# Design review: a minibinder for a LytTR family domain

The target was a LytTR family DNA-binding domain-containing protein from Bacillota, and the binder was an 86-residue minibinder.

Target sequence: MKMKLFELEEILPRKFVRVSKSAIVNVKHIYSVERNITSASLISFAGTHKQLYASRSYYKLLKLRLGERRFL

Starting binder: SMLAKKIEKYAKKLQKEAGDLAEITTEPAPGGILFVRVRQLGETEKAKNTVLNSAKSLAIFLDKENADRIIIHASDNTIVLEVHLN

This is the structural model for those sequences.
């Protein structure tokens, strides 16, 4: 049986946001998102050199959660 | 590190609770990364729910312990929490 992130996404606290088909992150620790309007956007994390891409179809949700971040 | 040991201890507690429905392992990696893997054992709905609930519990625990630089991945029958400790 394939494990699907949408099932996990539905039960996690709202500070955890799906950013791609393959990844969920905690918005609390996002340092910046470099928007790319035609493809994937680059996420940088506070306190680490780790980067990963938010796919285009998940950017809208990510943007909303970043705007709400101080209440999460 | 102290935080890594705390996470490992919590993962062992979850492993006890999961029994034969999931395998929960921790693996240190270079760069101060700890991988926590929750692998579904068997094809039952109960095993799937155990994996999902264990991954949720880990994510909440990590956030509470300020080990919340977490990237969560899924592949096949496994949820992977990639935890950046440094």

The target site comprised an N-terminal segment (Met1, Met3), a helix bearing Glu7 and Leu8, a strand edge around Ile24, and nearby side chains including Phe16, His29, Phe45 and Lys50. All structures were computed, and each outcome came from comparing predicted interfaces, with nothing measured. Each variant was built on the best design so far, called the template.

## 1. H73S

Binder His73, in strand 3, grazed target Leu5, Ser22 and Ala23. Predicted binding by the variant resembled that of the template, which was kept. Serine still brushed the first two, suggesting that the ring contributed little.

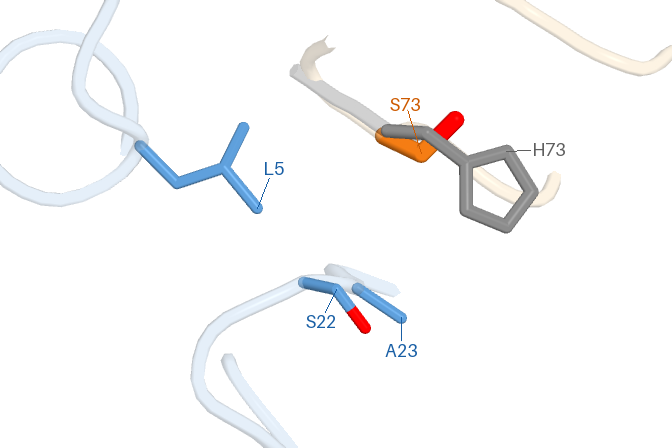
H73S, with the old side chain gray, the new one orange, and target Leu5, Ser22 and Ala23 blue. The close-ups each come from a single predicted structure, whose polar contacts are dashed; the text goes by what most predictions agree on, which may be fewer bonds.

## 2. D76G

Binder Asp76, in a loop, shared a backbone hydrogen bond with target Met3. The prediction marked D76G as probably a better binder, and it became the template. Glycine kept that bond, while binder Ile70 gained backbone hydrogen bonds to target Asn26 and His29. A more flexible loop may have helped the preceding strand settle.

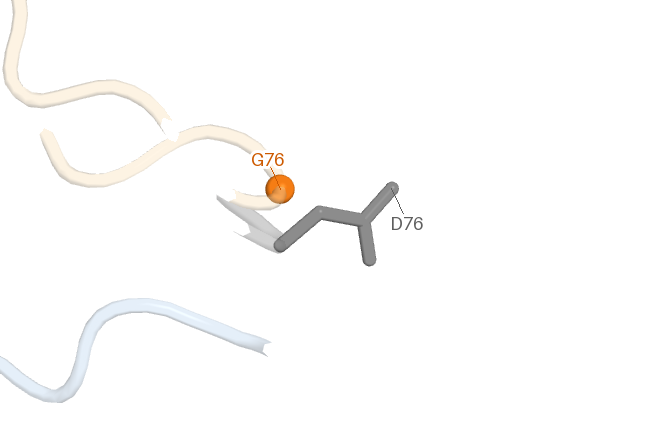
D76G, with no target residue near enough to be drawn.

## 3. Q40L/A74G

Binder Gln40, in strand 2, grazed target Met1 and Met3; Ala74, in strand 3, lay against target Met3 and Leu5 and paired with the Ser22 backbone. Under Q40L/A74G, predicted affinity rose, and both replacements were carried forward. Leucine packed against both methionines, while glycine kept only the backbone bond. Better hydrophobic cover may have helped, but neither replacement was tested alone.

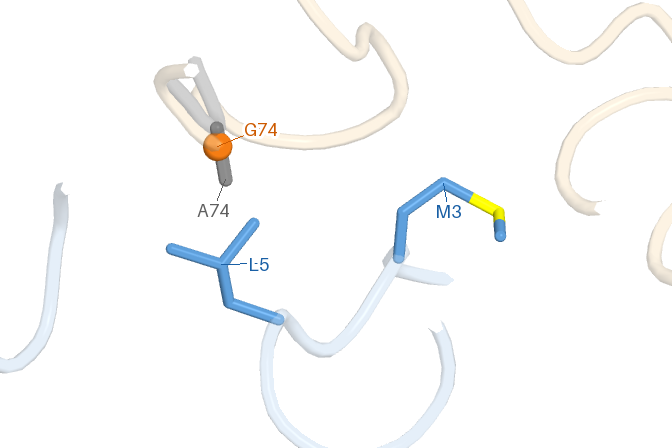
A74G beside target Met3 and Leu5.

## 4. I70W/I71V

In strand 3, binder Ile70 paired with the backbone of target Asn26, and Ile71 rested on target Val25, Phe45 and Lys50. Per the model, I70W/I71V lowered affinity sharply. Tryptophan met target Phe16 but lost the backbone bond, and valine touched target Val25 and Leu52. The bulky ring may have disturbed strand pairing.

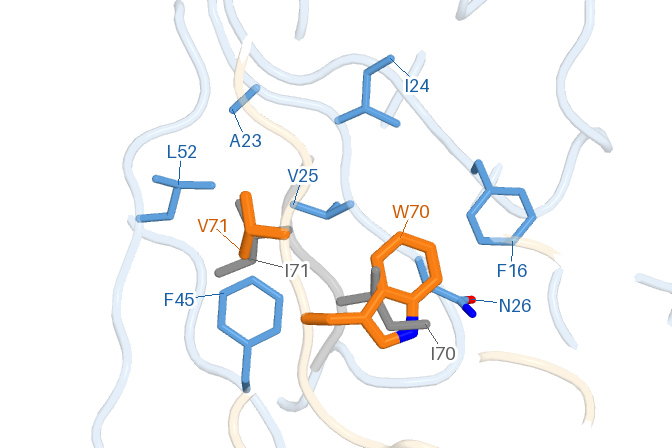
I70W/I71V among target Phe16, Ile24, Val25, Asn26, Phe45 and Leu52.

## 5. L40P/D63Q/D68S

Binder Leu40 covered target Met1 and Met3. Binder Asp63, in helix 2, bonded to target Lys15, Asn26 and Lys28, and loop residue Asp68 grazed target His29. On balance, predicted binding was unaffected, and the template stayed. Proline retained Met1, glutamine lay against Lys15, and serine made only glancing contacts. The Asp63 salt bridges appeared dispensable.

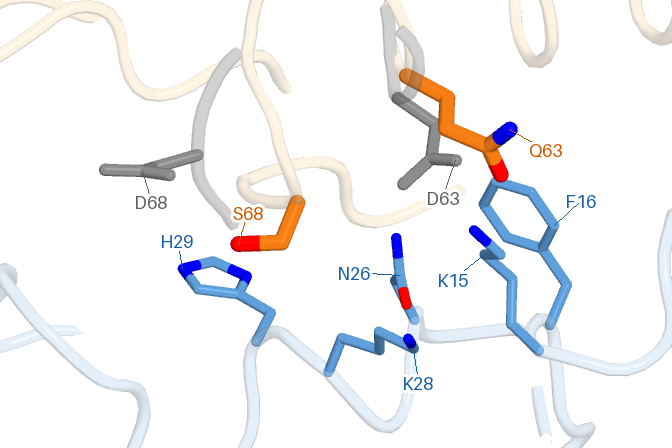
D63Q/D68S with target Lys15, Phe16, Asn26, Lys28 and His29.

## 6. N66S/R69H/I79Q

In a binder loop, Asn66 had no lasting partner, while Arg69 touched target His29 and bonded to the Gly47 backbone. Binder Ile79, in strand 4, met target Leu8. With these replacements, the modelled complex was about as tight, leaving the template unchanged. Serine stayed free, histidine reached target Phe16, and glutamine only skimmed the target. Gains may have offset the lost packing.

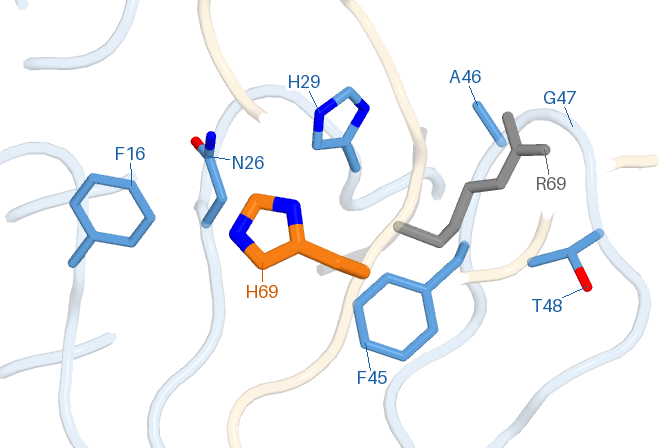
R69H near target Phe16, His29, Phe45 and Gly47.

## 7. L52Y/D63Y/R69N

Binder Leu52, in helix 2, sat against target Met3, Glu7 and Leu8; Asp63 paired with target Lys15 and Lys28, and Arg69 with target His29 and Gly47. Predicted binding trailed that of the template. Binder Tyr52 traded target Leu8 for Lys4, Tyr63 met target Pro13, and Asn69 kept His29. Binder Lys48 lost its salt bridge to Glu7, possibly through crowding by Tyr52.

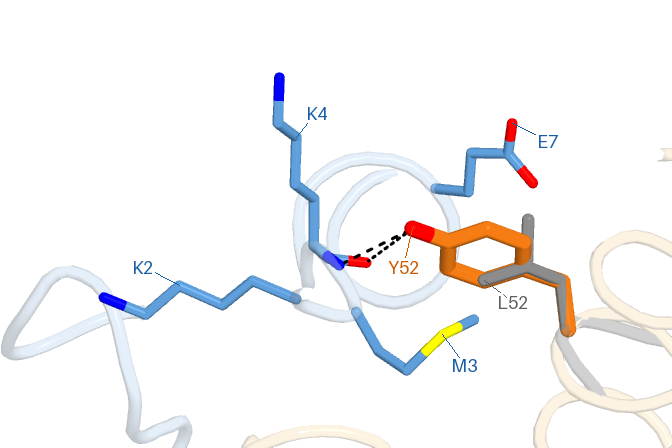
L52Y near target Lys2, Met3, Lys4 and Glu7, with the old binder laid onto the new pose.

## 8. T44R/I70Y/E82N

Binder loop residue Thr44 grazed target Met1, Ile70 paired with target Asn26, and Glu82, in strand 4, formed a salt bridge with target Lys50. The variant was predicted to be a much worse binder. Arginine still grazed Met1, asparagine lost the bridge, and tyrosine exchanged the backbone bond for packing against target Phe16 and His29. This echoed I70W, though neither ring was tested alone.

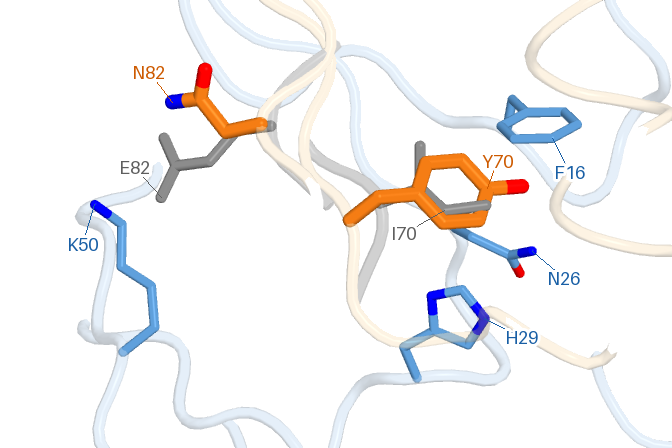
I70Y/E82N with target Phe16, Asn26, His29 and Lys50.

## 9. N66G

Binder Asn66 made no persistent target contact. Under N66G, computed affinity held steady, and the template was retained. Glycine found no partner either, consistent with a peripheral position.

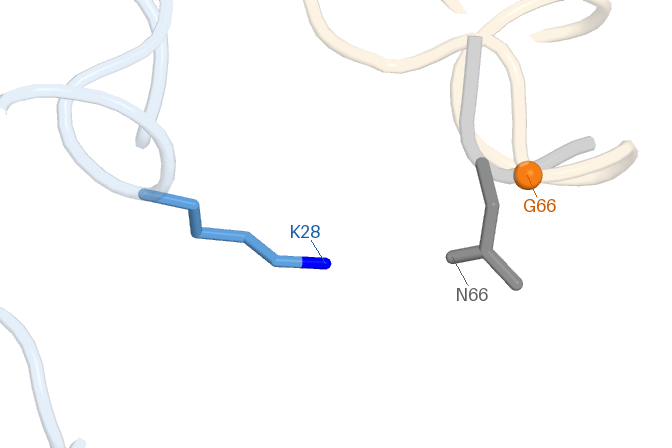
N66G near target Lys28.

## 10. K48E/N77Q

Binder Lys48, in helix 2, lay along target Met1 and Met3 and formed a salt bridge with Glu7; loop residue Asn77 brushed both methionines. Per the model, K48E/N77Q probably lowered affinity. Glutamate kept only Met1, while glutamine behaved like asparagine. Placing a negative charge near target Glu7 was the likelier cause.

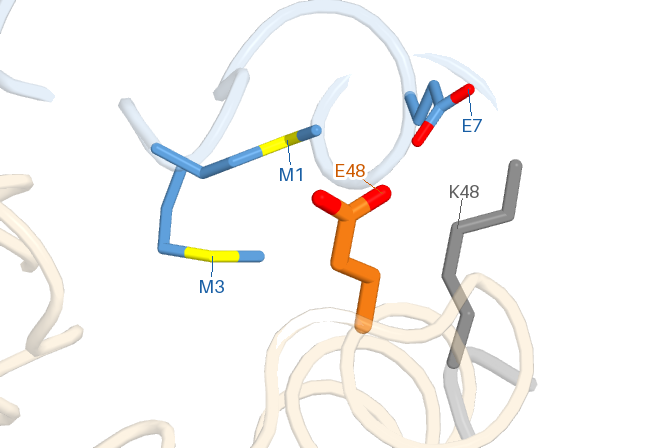
K48E beside target Met1, Met3 and Glu7.

## 11. L52W

Binder Leu52 nestled among target Met3, Glu7 and Leu8. The verdict on L52W was far poorer predicted binding. Tryptophan touched the same residues, but binder Lys48 lost its bridge to Glu7, as it had alongside Tyr52. The space seemed too tight for an aromatic ring.

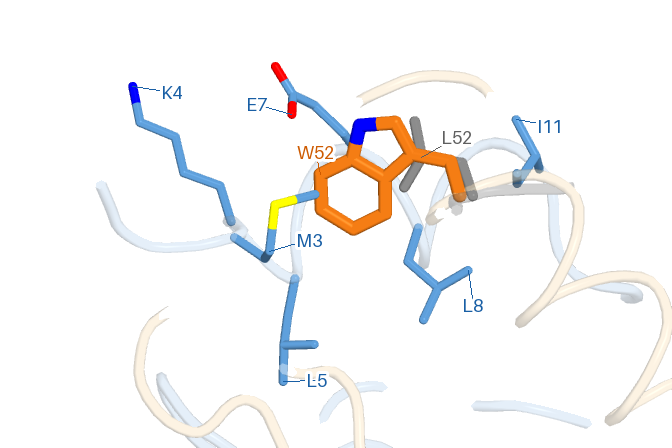
L52W among target Met3, Glu7, Leu8 and Ile11.

## 12. I71E

Binder Ile71 covered target Val25, Phe45 and Lys50. When I71E was introduced, the modelled complex was weaker. Glutamate touched only target Leu52, and binder Gly74 lost its backbone bond to target Ser22. A carboxylate probably suited this largely hydrophobic patch poorly, despite the nearby lysine.

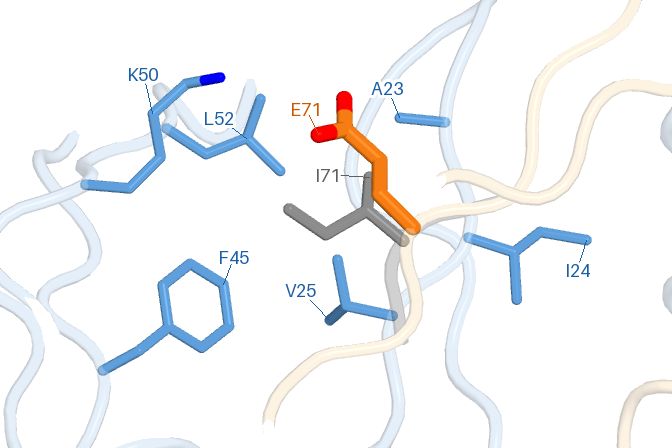
I71E facing target Val25, Phe45, Lys50 and Leu52.

## 13. A67Y/R69M/I71M

Binder loop residue Ala67 had no stable partner, Arg69 met target His29 and Gly47, and Ile71 covered target Val25, Phe45 and Lys50. Predicted binding resembled that of the template, which stayed. Tyrosine remained free, Met69 touched target His29, Phe45 and Thr48, and Met71 reached target Leu52. New nonpolar contacts may have compensated for those lost.

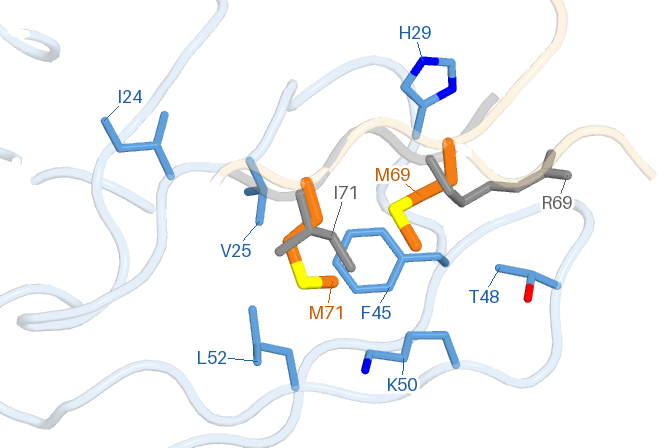
R69M/I71M with target Val25, His29, Phe45, Thr48 and Leu52.

## 14. D68L

Binder Asp68 lightly touched target His29. The model rated D68L as probably neutral, and it was not adopted. Leucine reached target Phe16, while binder Ile71 slipped off target Val25 and Phe45. Packing appeared to have been redistributed without net gain.

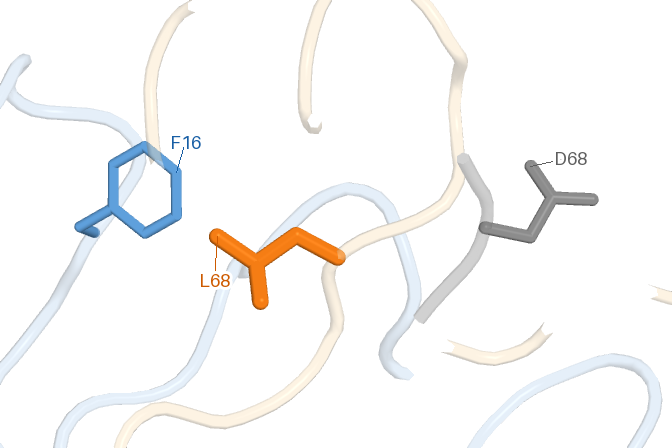
D68L beside target Phe16, with the old binder laid onto the new pose.

## 15. L40D/L52N

Binder Leu40 and Leu52 together covered target Met1, Met3, Glu7 and Leu8. Under L40D/L52N, predicted affinity fell. Aspartate merely grazed Met3, and asparagine hydrogen-bonded to Glu7. That polar bond probably could not repay the lost hydrophobic packing.

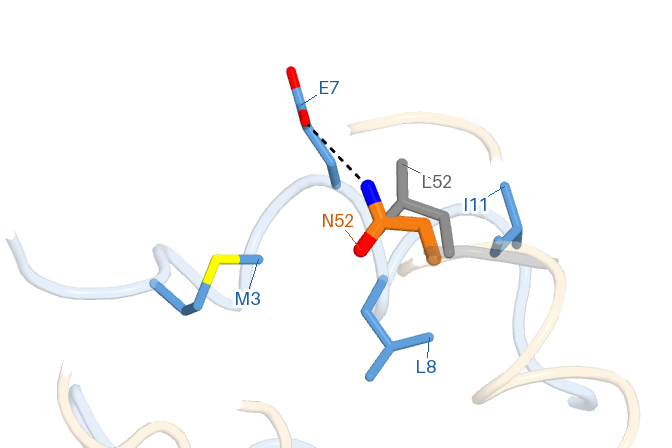
L52N with target Met3, Glu7, Leu8 and Ile11.

## 16. E43D/A59G/H84M

Binder loop residue Glu43 bonded to the backbone of target Met1, Ala59 in helix 2 touched target Phe16, and His84 in strand 4 engaged target Thr48 and Lys50. Per the model, these replacements probably reduced affinity. Aspartate and glycine lost contact, while methionine packed against target His29, Thr48 and Lys50 without histidine's hydrogen bond. Any of these losses, or glycine loosening the helix, could have been responsible.

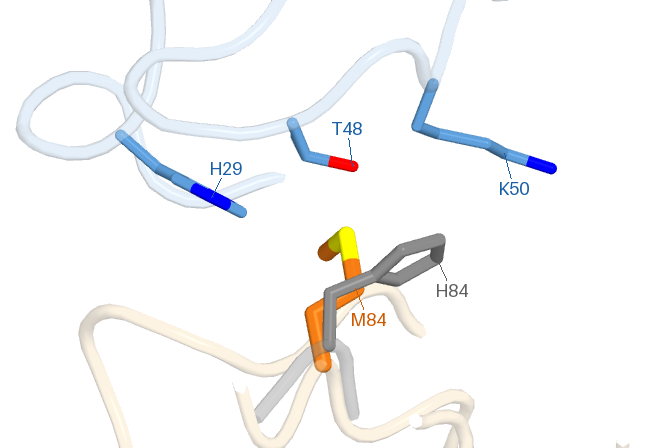
H84M near target His29, Thr48 and Lys50.

## 17. K5R/A55V/R69N

Binder Lys5, in helix 1, had no regular target contact; Ala55, in helix 2, touched target Leu8; and Arg69 met target His29 and Gly47. The result was improved predicted binding, and this variant became the template. Arg5 stayed free, valine kept Leu8, and Asn69 kept His29 while bonding to the backbone of target Ala46. Binder Asp68 gained bonds to target Lys15 and Asn26. A better-seated loop was plausible, but no replacement was isolated.

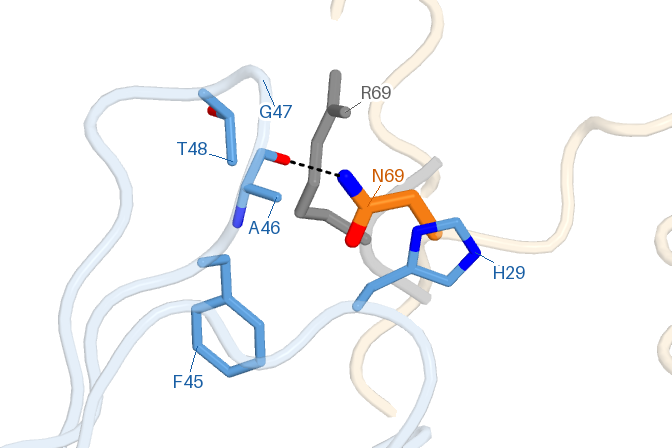
R69N with target His29, Phe45, Ala46, Gly47 and Thr48.

## 18. V55A/D68R/N77D

Binder Val55 touched target Leu8, Asp68 bonded to target Lys15, Asn26 and His29, and Asn77 brushed target Met1 and Met3. With these replacements, the modelled complex was about as tight, so the template stood. Alanine kept Leu8, while arginine and aspartate made only faint contacts. Renewed helix 2 packing against target Leu12 and Pro13 may have offset the lost loop bonds.

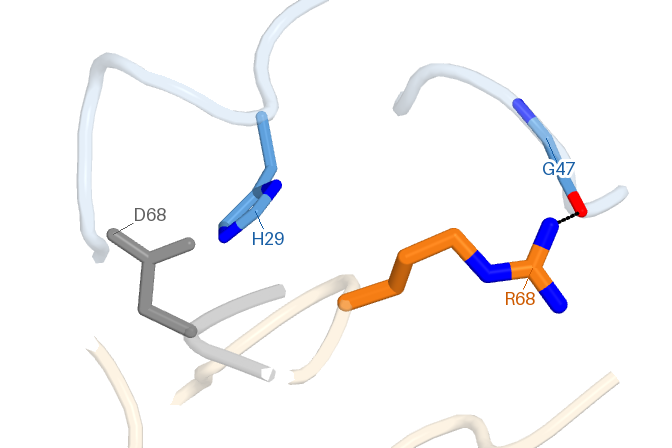
D68R near target His29 and Gly47, with the old binder laid onto the new pose.

## 19. V51I/N77V/H84Q

Binder Val51, in helix 2, rested on target Met3, which Asn77 also brushed; His84 hydrogen-bonded to target Thr48 and lay against Lys50. Predicted binding fell short of the template's. Isoleucine kept Met3, valine grazed target Met1, and glutamine scarcely reached Thr48 or Lys50. Binder Asp68 also lost its bonds to target Lys15 and Asn26. As in variant 16, removing His84 was a plausible but unproven cause.

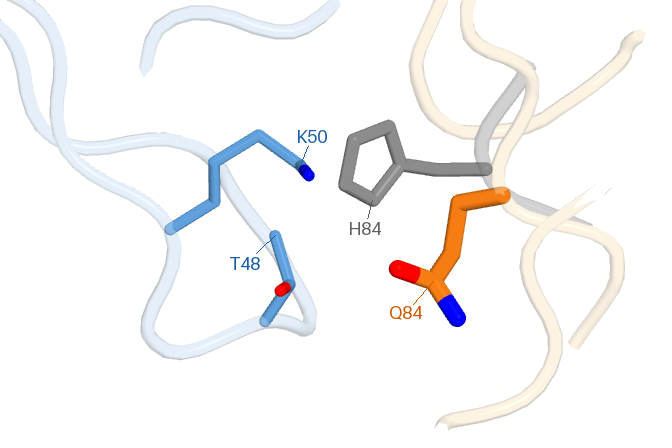
H84Q beside target Thr48 and Lys50.

## The final design

Variant 17 was the best overall. It carried K5R/Q40L/A55V/R69N/A74G/D76G and was predicted to bind far better than the starting design, with a confidently modelled interface.

Final binder: SMLARKIEKYAKKLQKEAGDLAEITTEPAPGGILFVRVRLLGETEKAKNTVLNSVKSLAIFLDKENADNIIIHGSGNTIVLEVHLN

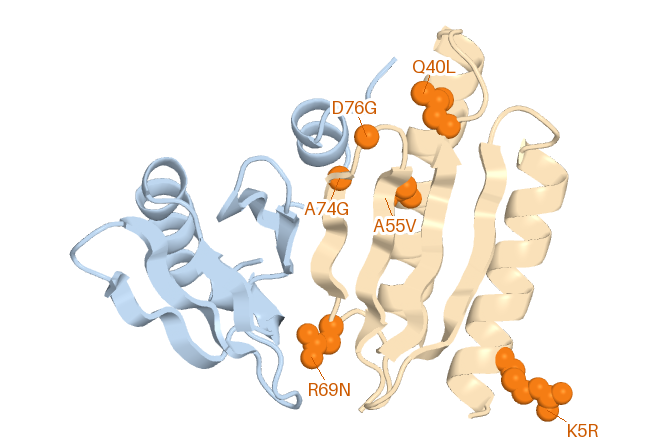
The final complex, with the target pale blue, the binder pale orange, and side chains that differ from the start as orange spheres.

## What the predictions favored

Around target Met1, Met3 and Leu8, the predictions favored moderately sized aliphatic side chains: binder Leu40, Val51 and Leu52, with alanine or valine at 55. Beside them, binder Lys48 supplied a positive partner for target Glu7.

Along the target's strand edge, they favored backbone pairing by binder strand 3, with Ile70, a nonpolar residue at 71, and glycine at loop position 76. Gly74 was favored together with Leu40. Binder Glu82 and His84 appeared worth keeping opposite target Lys50 and Thr48, though neither was tested alone. Binder positions 66 to 69 and 73 were comparatively tolerant.

The predictions argued against aromatic rings at binder positions 52 and 70, acidic residues at 48 and 71, and making 40 and 52 polar together. Of these, only L52W and I71E were isolated as single replacements.